Researcher: The target is a sigma factor from Clostridium botulinum.

Target sequence: MENIIKKAKEGDRASIVSIIEKYKPIIFKSAHKYNIPGYDFQDLVQHGYLSVIKAIHKYTLGRNSYNGYFINSISLNFKALLKGEIKH

Starting nanobody: QVQLQESGGGLVQAGGSLRLSCAASGSIEGIDLMGWYRQAPGKEREFVAGITSYGETYYADSVKGRFTISRDNAKNTVYLQMNSLKPEDTAVYYCAVMKLRISDPRYGDVTIDIYWGQGTQVTVSS

The predicted pose of the binder on its target:
């Protein structure tokens, strides 16, 4: 996983998609859970995918804590959207 | 489909500033992320800064507090203001644009298109 994150940080498309796919179940769970005016399910899934890409770039390699980091990052980004701290 | 035009690189003394620009054209509808990467000789390309379609910014730790990314939506242009430049910032800087497409919302199948600029040289002398 750390090698995949390293390649994703370098802008490797396949590595980015692989990480998104790993966290898709959590993104879908969050997208089903929230009801945000003006955002449909696909908008929320998109937000979750963007949250993963941002987390890839912010994650520090070598910590061996990637799973908790990505899960927490996804959760915080959905909460920020719900609170109106991120505008479209 | 997306063409990127970079500018603003050059030679600068340590402590100085530069502003990079990247204008996107072509199929610019649906751009989700714009950002900057850099590659120094003999090193891997690394992320520098990004901005989402929502205007949210994020930075590599090595540039945080010194670099500022911004976006002009009317011009489809992203900027990187680089302050307090150090010799270790010397690299070719690449603009990057990402479009995410979801082909089946029931399954969330995603395709990512990444478009790269030609690169602009930034050289910081000590």
């Amino acid at each position: 996983m750390e090698n995949i994150i390293k390649k994703a940080k370098e802008g490797d498309r396949a590595s980015i998609v692989s990480i998104i796919e790993k966290y898709k179940p959590i993104i879908f769970k969050s997208a089903h859970k929230y009801n945000i005016p003006g955002y449909d399910f696909q908008d929320l899934v998109q937000h979750g995918y963007l949250s993963v890409i941002k987390a890839i770039h912010k994650y520090t390699l070598g910590r061996n804590s990637y799973n908790g980091y990505f899960i927490n990052s996804i959760s915080l980004n959905f909460k920020a959207l719900l609170k109106g701290e991120i505008k479209h | 489909q997306v063409q990127l035009q970079e500018s603003g690189g050059g030679l600068v003394q340590a402590g100085g500033s530069l502003r990079l620009s990247c204008a996107a054209s072509g199929s610019i509808e649906g751009i989700d992320l714009m950002g900057w990467y850099r590659q120094a000789p003999g090193k891997e390309r690394e992320f520098v800064a990004g901005i989402t379609s929502y205007g949210e910014t994020y930075y590599a730790d090595s540039v945080k507090g010194r670099f500022t990314i911004s976006r002009d939506n009317a011009k489809n242009t992203v900027y990187l203001q680089m302050n307090s430049l150090k010799p270790e910032d010397t690299a070719v800087y690449y603009c990057a644009v990402m479009k995410l497409r979801i082909s089946d919302p029931r399954y969330g199948d995603v395709t990512i298109d990444i478009y790269w600029g030609q690169g602009t040289q930034v050289t910081v002398s000590s």

Modeller: Every structure and every effect on binding here comes from computation, not measurement.

Researcher: Numbering sequentially along each chain, what does R106M/V110F/I112D do in the nanobody's CDR3?

Modeller: It underperforms the starting design badly in silico. V110 originally rests on target Y49, and I112 on target I16 and V17, while R106 only grazes the target. The variant has no reliable pose. Putting a charge against nonpolar residues is a plausible cause, though the mutations aren't separated.

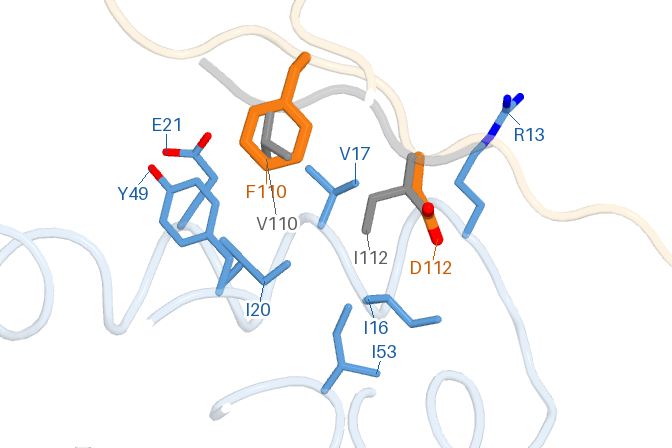
V110F and I112D near target I16, V17 and Y49, with old side chains gray, new ones orange and target residues blue. In every panel, a dashed line is a polar contact in that particular model; only those that persist from model to model count as bonds in the text.

Researcher: And Y54L/E56L/I114P?

Modeller: This is expected to be a much weaker binder, with no dependable pose. In CDR2, it removes the Y54 ring from target loop residues I86, K87 and H88, and the E56 salt bridge to target K54. Proline may also distort CDR3 where I114 meets target R13.

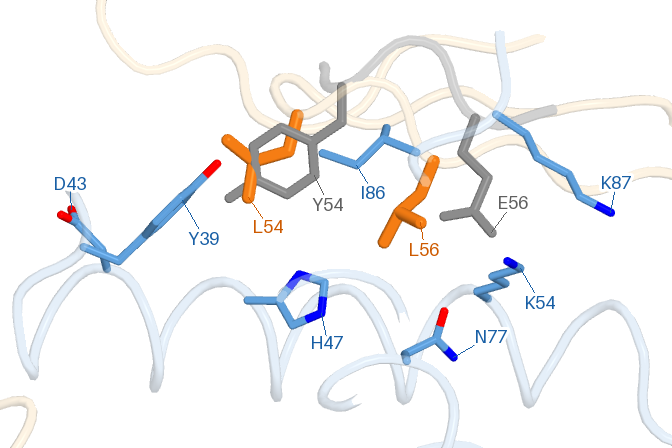
Y54L and E56L near target K54, I86 and K87.

Researcher: What about S53N/L100G/I112L?

Modeller: The modelled interaction gets stronger, making this the reference, our best design so far. L112 keeps the packing on target I16 and V17 and adds a backbone hydrogen bond to target R13. N53 just brushes target L50, while G100 gives up leucine's packing on target Y49, L50 and I53. Elsewhere, binder Y58 gains a hydrogen bond to target H57. No single mutation can take the credit.

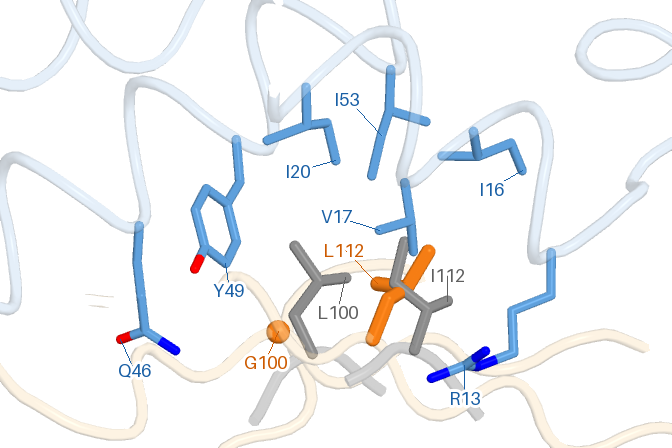
I112L and L100G near target R13, I16, V17 and Y49.

Researcher: How does Y54G/T111W compare with that reference?

Modeller: It falls far short in silico, and its placement is uncertain. Binder Y54 lies against target Y39, H47, L50, I86 and H88, contacts glycine has no side chain to supply. T111 has no stable contact, so tryptophan's effect there is unclear.

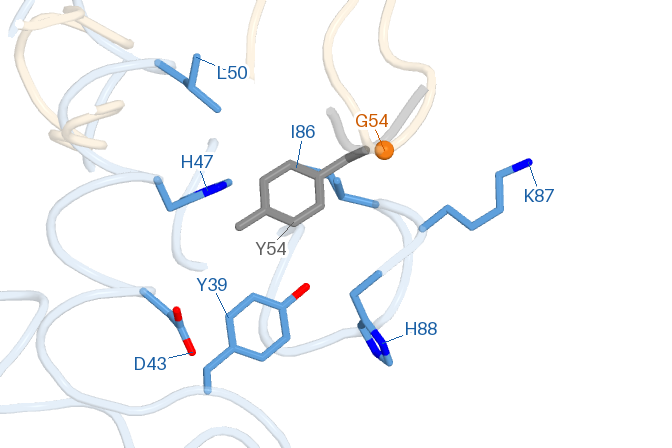
Y54G near target Y39, H47, L50 and I86.

Researcher: Next, Y58S/D109F?

Modeller: The modelled interaction gets much weaker, leaving no trustworthy pose. Y58 in CDR2 packs on target K54 and H57, hydrogen bonding to the latter, and serine is probably too short to substitute. D109F removes a like charge near target E21 but introduces a bulky ring, so either mutation could contribute.

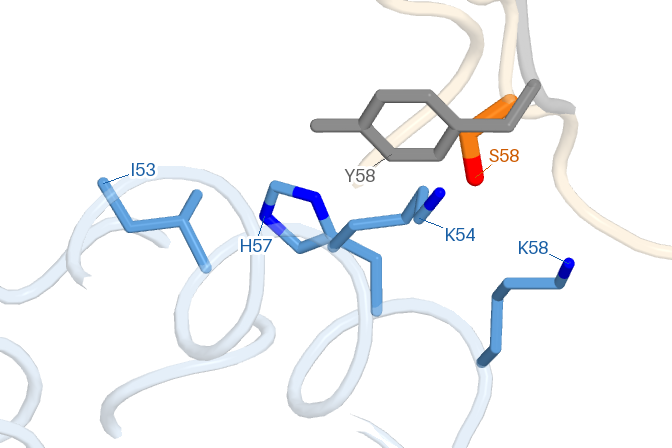
Y58S near target K54, H57 and K58.

Researcher: What happens with R101P/I102P/G108F?

Modeller: It underperforms in silico and has no convincing pose. In the reference, R101 hardly meets the target, I102 packs on target F28, V45 and Y49, and the G108 backbone hydrogen bonds to target K24. Two prolines and the loss of a flexible glycine may keep CDR3 from taking that shape.

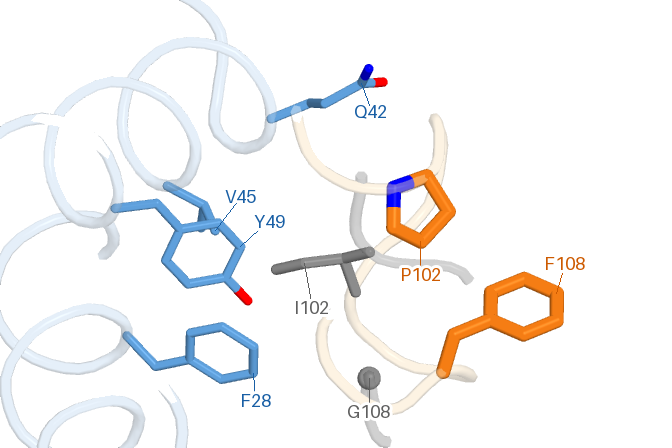
I102P and G108F near target F28, V45 and Y49.

Researcher: And L33G/Y54F?

Modeller: We expect a far weaker binder. L33 in CDR1 leans on target L50, and glycine removes that side chain. F54 keeps the ring but loses the hydroxyl. With no reliable pose, this round can't apportion the loss.

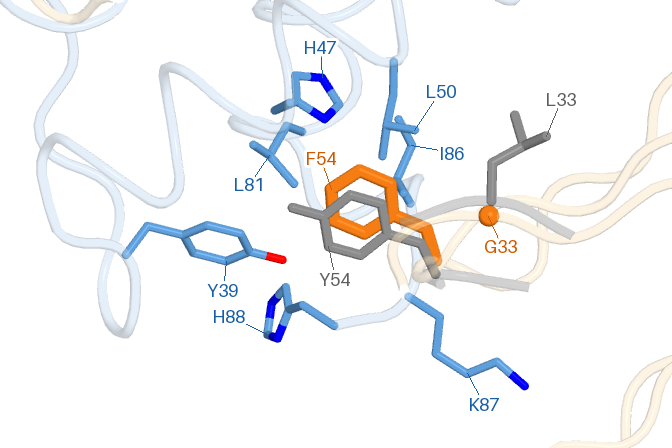
Y54F and L33G near target Y39, H47 and L50.

Researcher: What does M98E do alone?

Modeller: The modelled interaction weakens sharply, and no clear pose emerges. M98 in CDR3 packs on target I53. Glutamate would probably shed water there without finding a compensating charge.

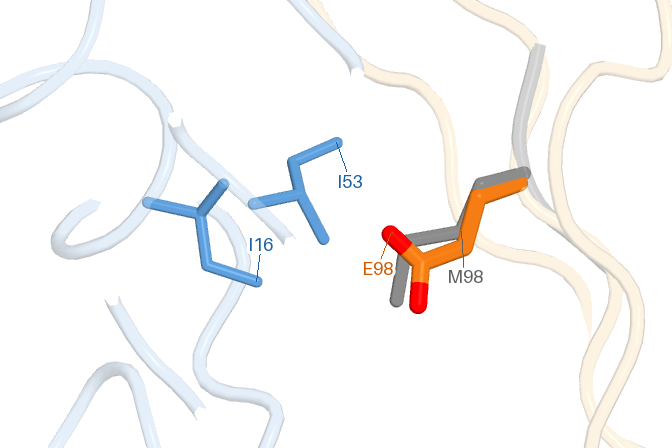
M98E near target I16 and I53.

Researcher: How about L33I/G108A?

Modeller: It roughly matches the reference in silico and isn't carried forward. Position 33 loses its packing on target L50, and position 108 its backbone hydrogen bond to target K24. Neither contact seems essential with these modest substitutions.

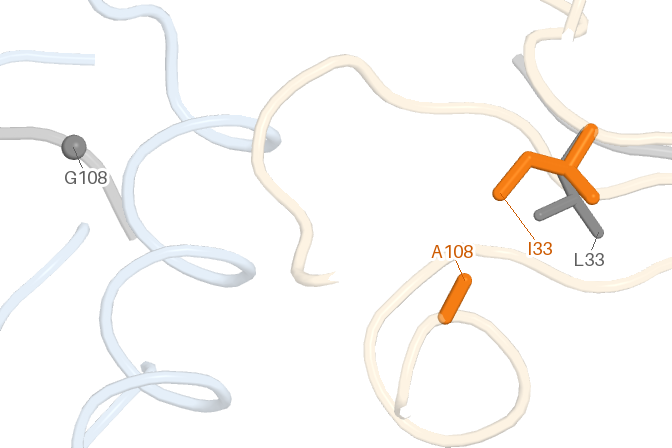
L33I and G108A, with no target residue close enough to draw.

Researcher: And L33F by itself?

Modeller: That is expected to bind much more weakly, without a credible pose. The ring may be too bulky for the space beside target L50. Together with the isoleucine variant, this suggests that fit matters more here than that particular contact.

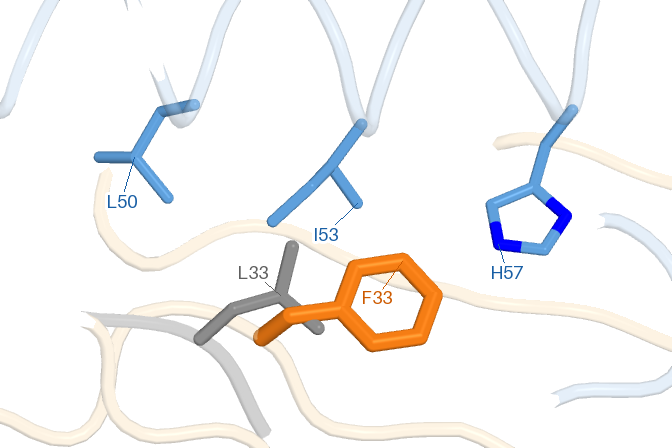
L33F near target L50, I53 and H57.

Researcher: What about L33S/Y58F/I102L?

Modeller: The modelled interaction gets weaker, and the pose moves. S33 loses contact with target L50. F58 still packs on target K54 and H57 but lacks the hydroxyl and the hydrogen bond. L102 keeps target Y49 but loses F28 and V45. Any of these losses could matter.

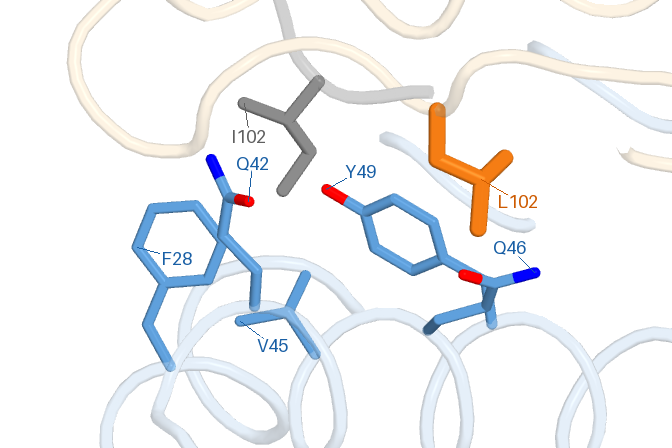
I102L near target F28, V45 and Y49.

Researcher: Does I114E change anything?

Modeller: It underperforms heavily in silico. I114 packs against target R13, so a salt bridge might seem likely, yet no dependable pose forms. Perhaps this position needs nonpolar contact with the arginine's carbon chain more than an opposite charge.

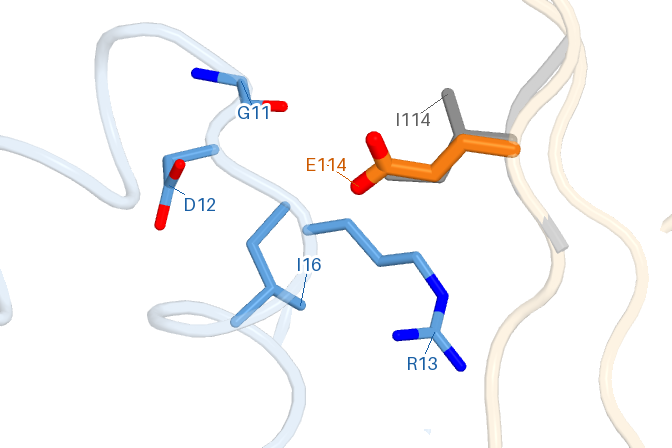
I114E near target D12, R13 and I16.

Researcher: And M98L/L112Y/I114W?

Modeller: A much weaker binder is predicted, with its pose unresolved. M98 normally meets target I53, L112 meets target I16 and V17, and I114 meets target R13. Two large rings may crowd that helical surface, although branching at 98 could also contribute.

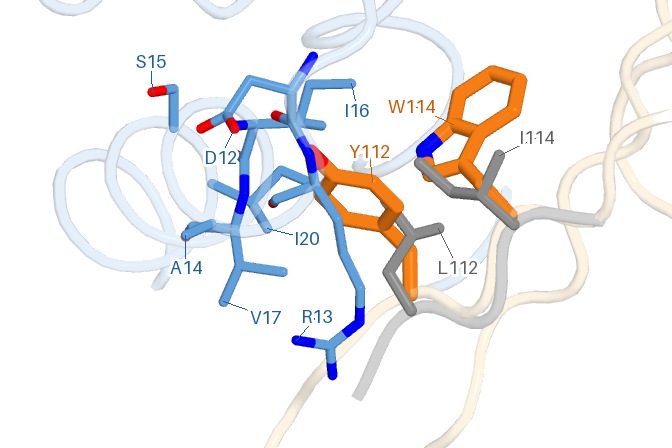
L112Y and I114W near target R13, I16 and V17.

Researcher: What comes of Y54F/D109S?

Modeller: It outperforms the reference in silico and replaces it. F54 keeps target Y39, H47 and L50, trading I86 and H88 for Q46. S109 removes the negative charge near target E21, plausibly easing repulsion, and binder N53 gains a hydrogen bond to target Q46. I can't divide the credit, but tolerance of F54 here points toward L33G as the problem in their earlier pairing.

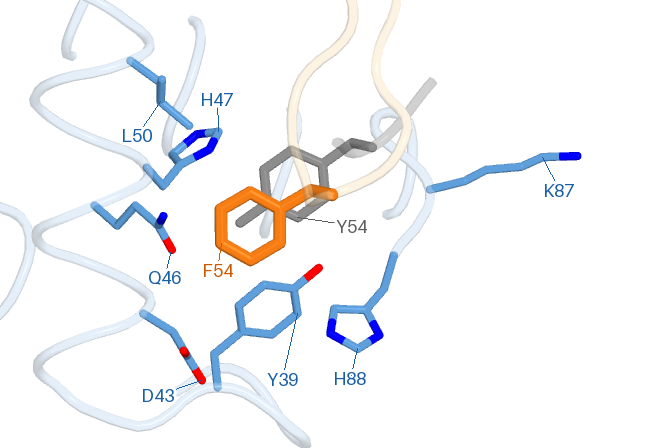
Y54F near target Y39, Q46, H47 and L50.

Researcher: From there, what does E56Q do?

Modeller: The modelled interaction weakens. Neutral glutamine loses the salt bridge to target K54 and, in a shifted pose, hydrogen bonds to target H47. Framework Y37 also loses its contacts with target E10 and H57. The charge pair seems to help hold the nanobody in position.

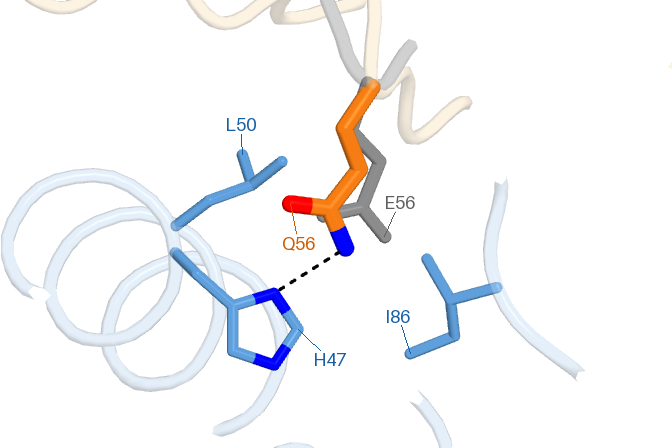
E56Q near target H47, L50 and I86.

Researcher: And G100A/P105I/I114Y?

Modeller: It trails the reference by a wide margin in silico. A100 loses glycine's backbone hydrogen bond to target Y49, and position 105 moves from target F28 to F41 and Q42. Y114 keeps target R13 and adds a backbone hydrogen bond, but binder N53 and Y58 lose their hydrogen bonds. These mixed changes don't readily explain so large a drop.

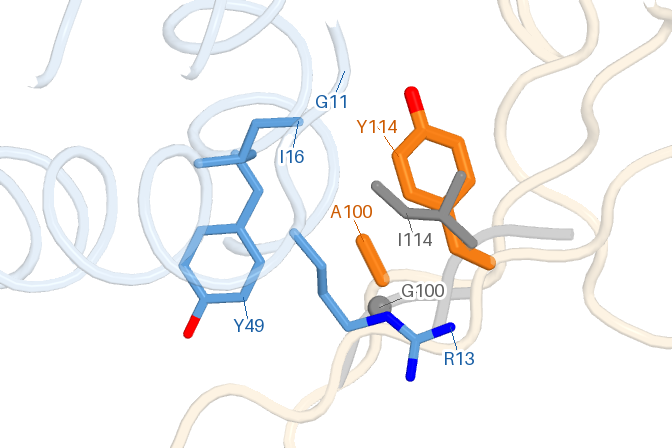
I114Y and G100A near target R13, I16 and Y49.

Researcher: How does L33I/L112H fare?

Modeller: It is expected to be a far weaker binder, and no pose is reliable. L33 now only grazes the target, and isoleucine was tolerated earlier. Suspicion therefore falls on polar histidine replacing L112 against target R13, I16 and V17.

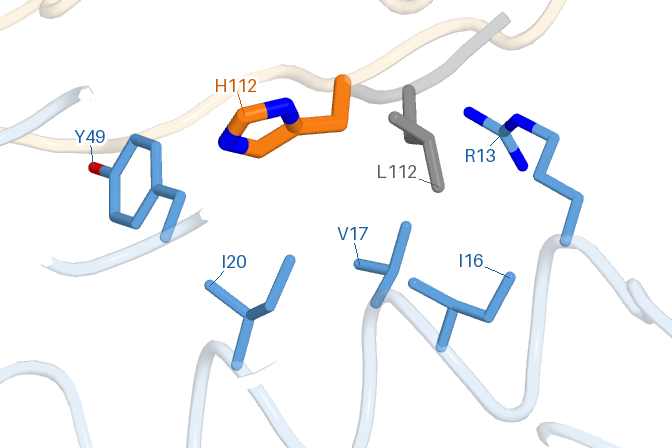
L112H near target R13, I16 and V17.

Researcher: What about G100L?

Modeller: The modelled interaction gets stronger, and this becomes the reference. The restored leucine packs on target Y49, L50 and I53, probably filling space that glycine leaves open, and its backbone hydrogen bonds to target Q46. The earlier gain may thus have come despite L100G, though the surrounding sequence has since changed.

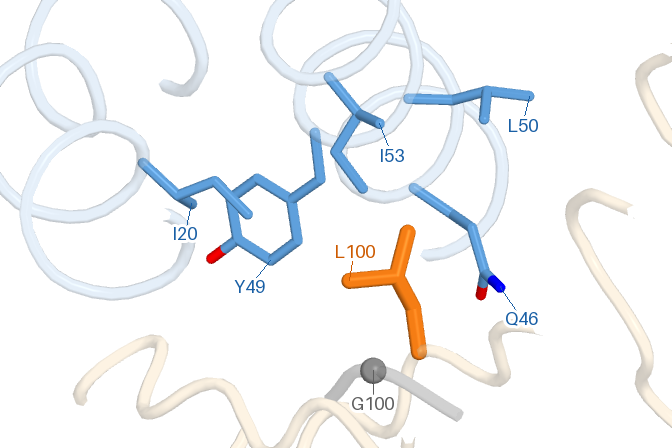
G100L near target Q46, Y49, L50 and I53.

Researcher: Which design is best overall?

Modeller: That one, carrying S53N/Y54F/D109S/I112L. It far outperforms the start in silico, with a confidently predicted interface.

Final sequence: QVQLQESGGGLVQAGGSLRLSCAASGSIEGIDLMGWYRQAPGKEREFVAGITNFGETYYADSVKGRFTISRDNAKNTVYLQMNSLKPEDTAVYYCAVMKLRISDPRYGSVTLDIYWGQGTQVTVSS

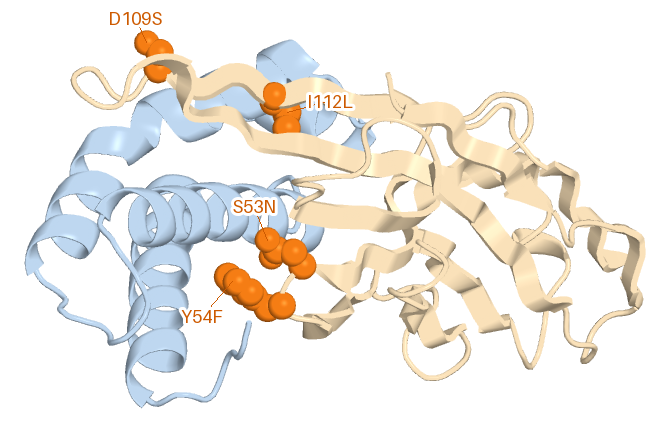
The final complex, with the target pale blue, the binder pale orange and side chains that differ from the start as orange spheres.

Researcher: So what does this target want from a binder?

Modeller: The predictions favor well-fitted nonpolar side chains on its helices. Binder L100 covers target Y49, L50 and I53, flanked by M98, I102 and a medium-sized aliphatic residue at 33. Binder L112 and I114 cover target R13, I16 and V17.

In CDR2, they favor a ring at 54, which ends up against target I86, K87 and H88, glutamate at 56 for target K54, and tyrosine at 58 for target H57. A small neutral residue at 109 appears to suit target E21. Framework Y37, F47 and W116 also make contact but were never varied.

The clearest things to avoid, from single mutations, are glutamate at 98 or 114, phenylalanine at 33, glycine at 100 and loss of the charge at 56. Polar or bulky residues at 112 and added prolines in CDR3 also look unfavorable, though they appear only in combinations.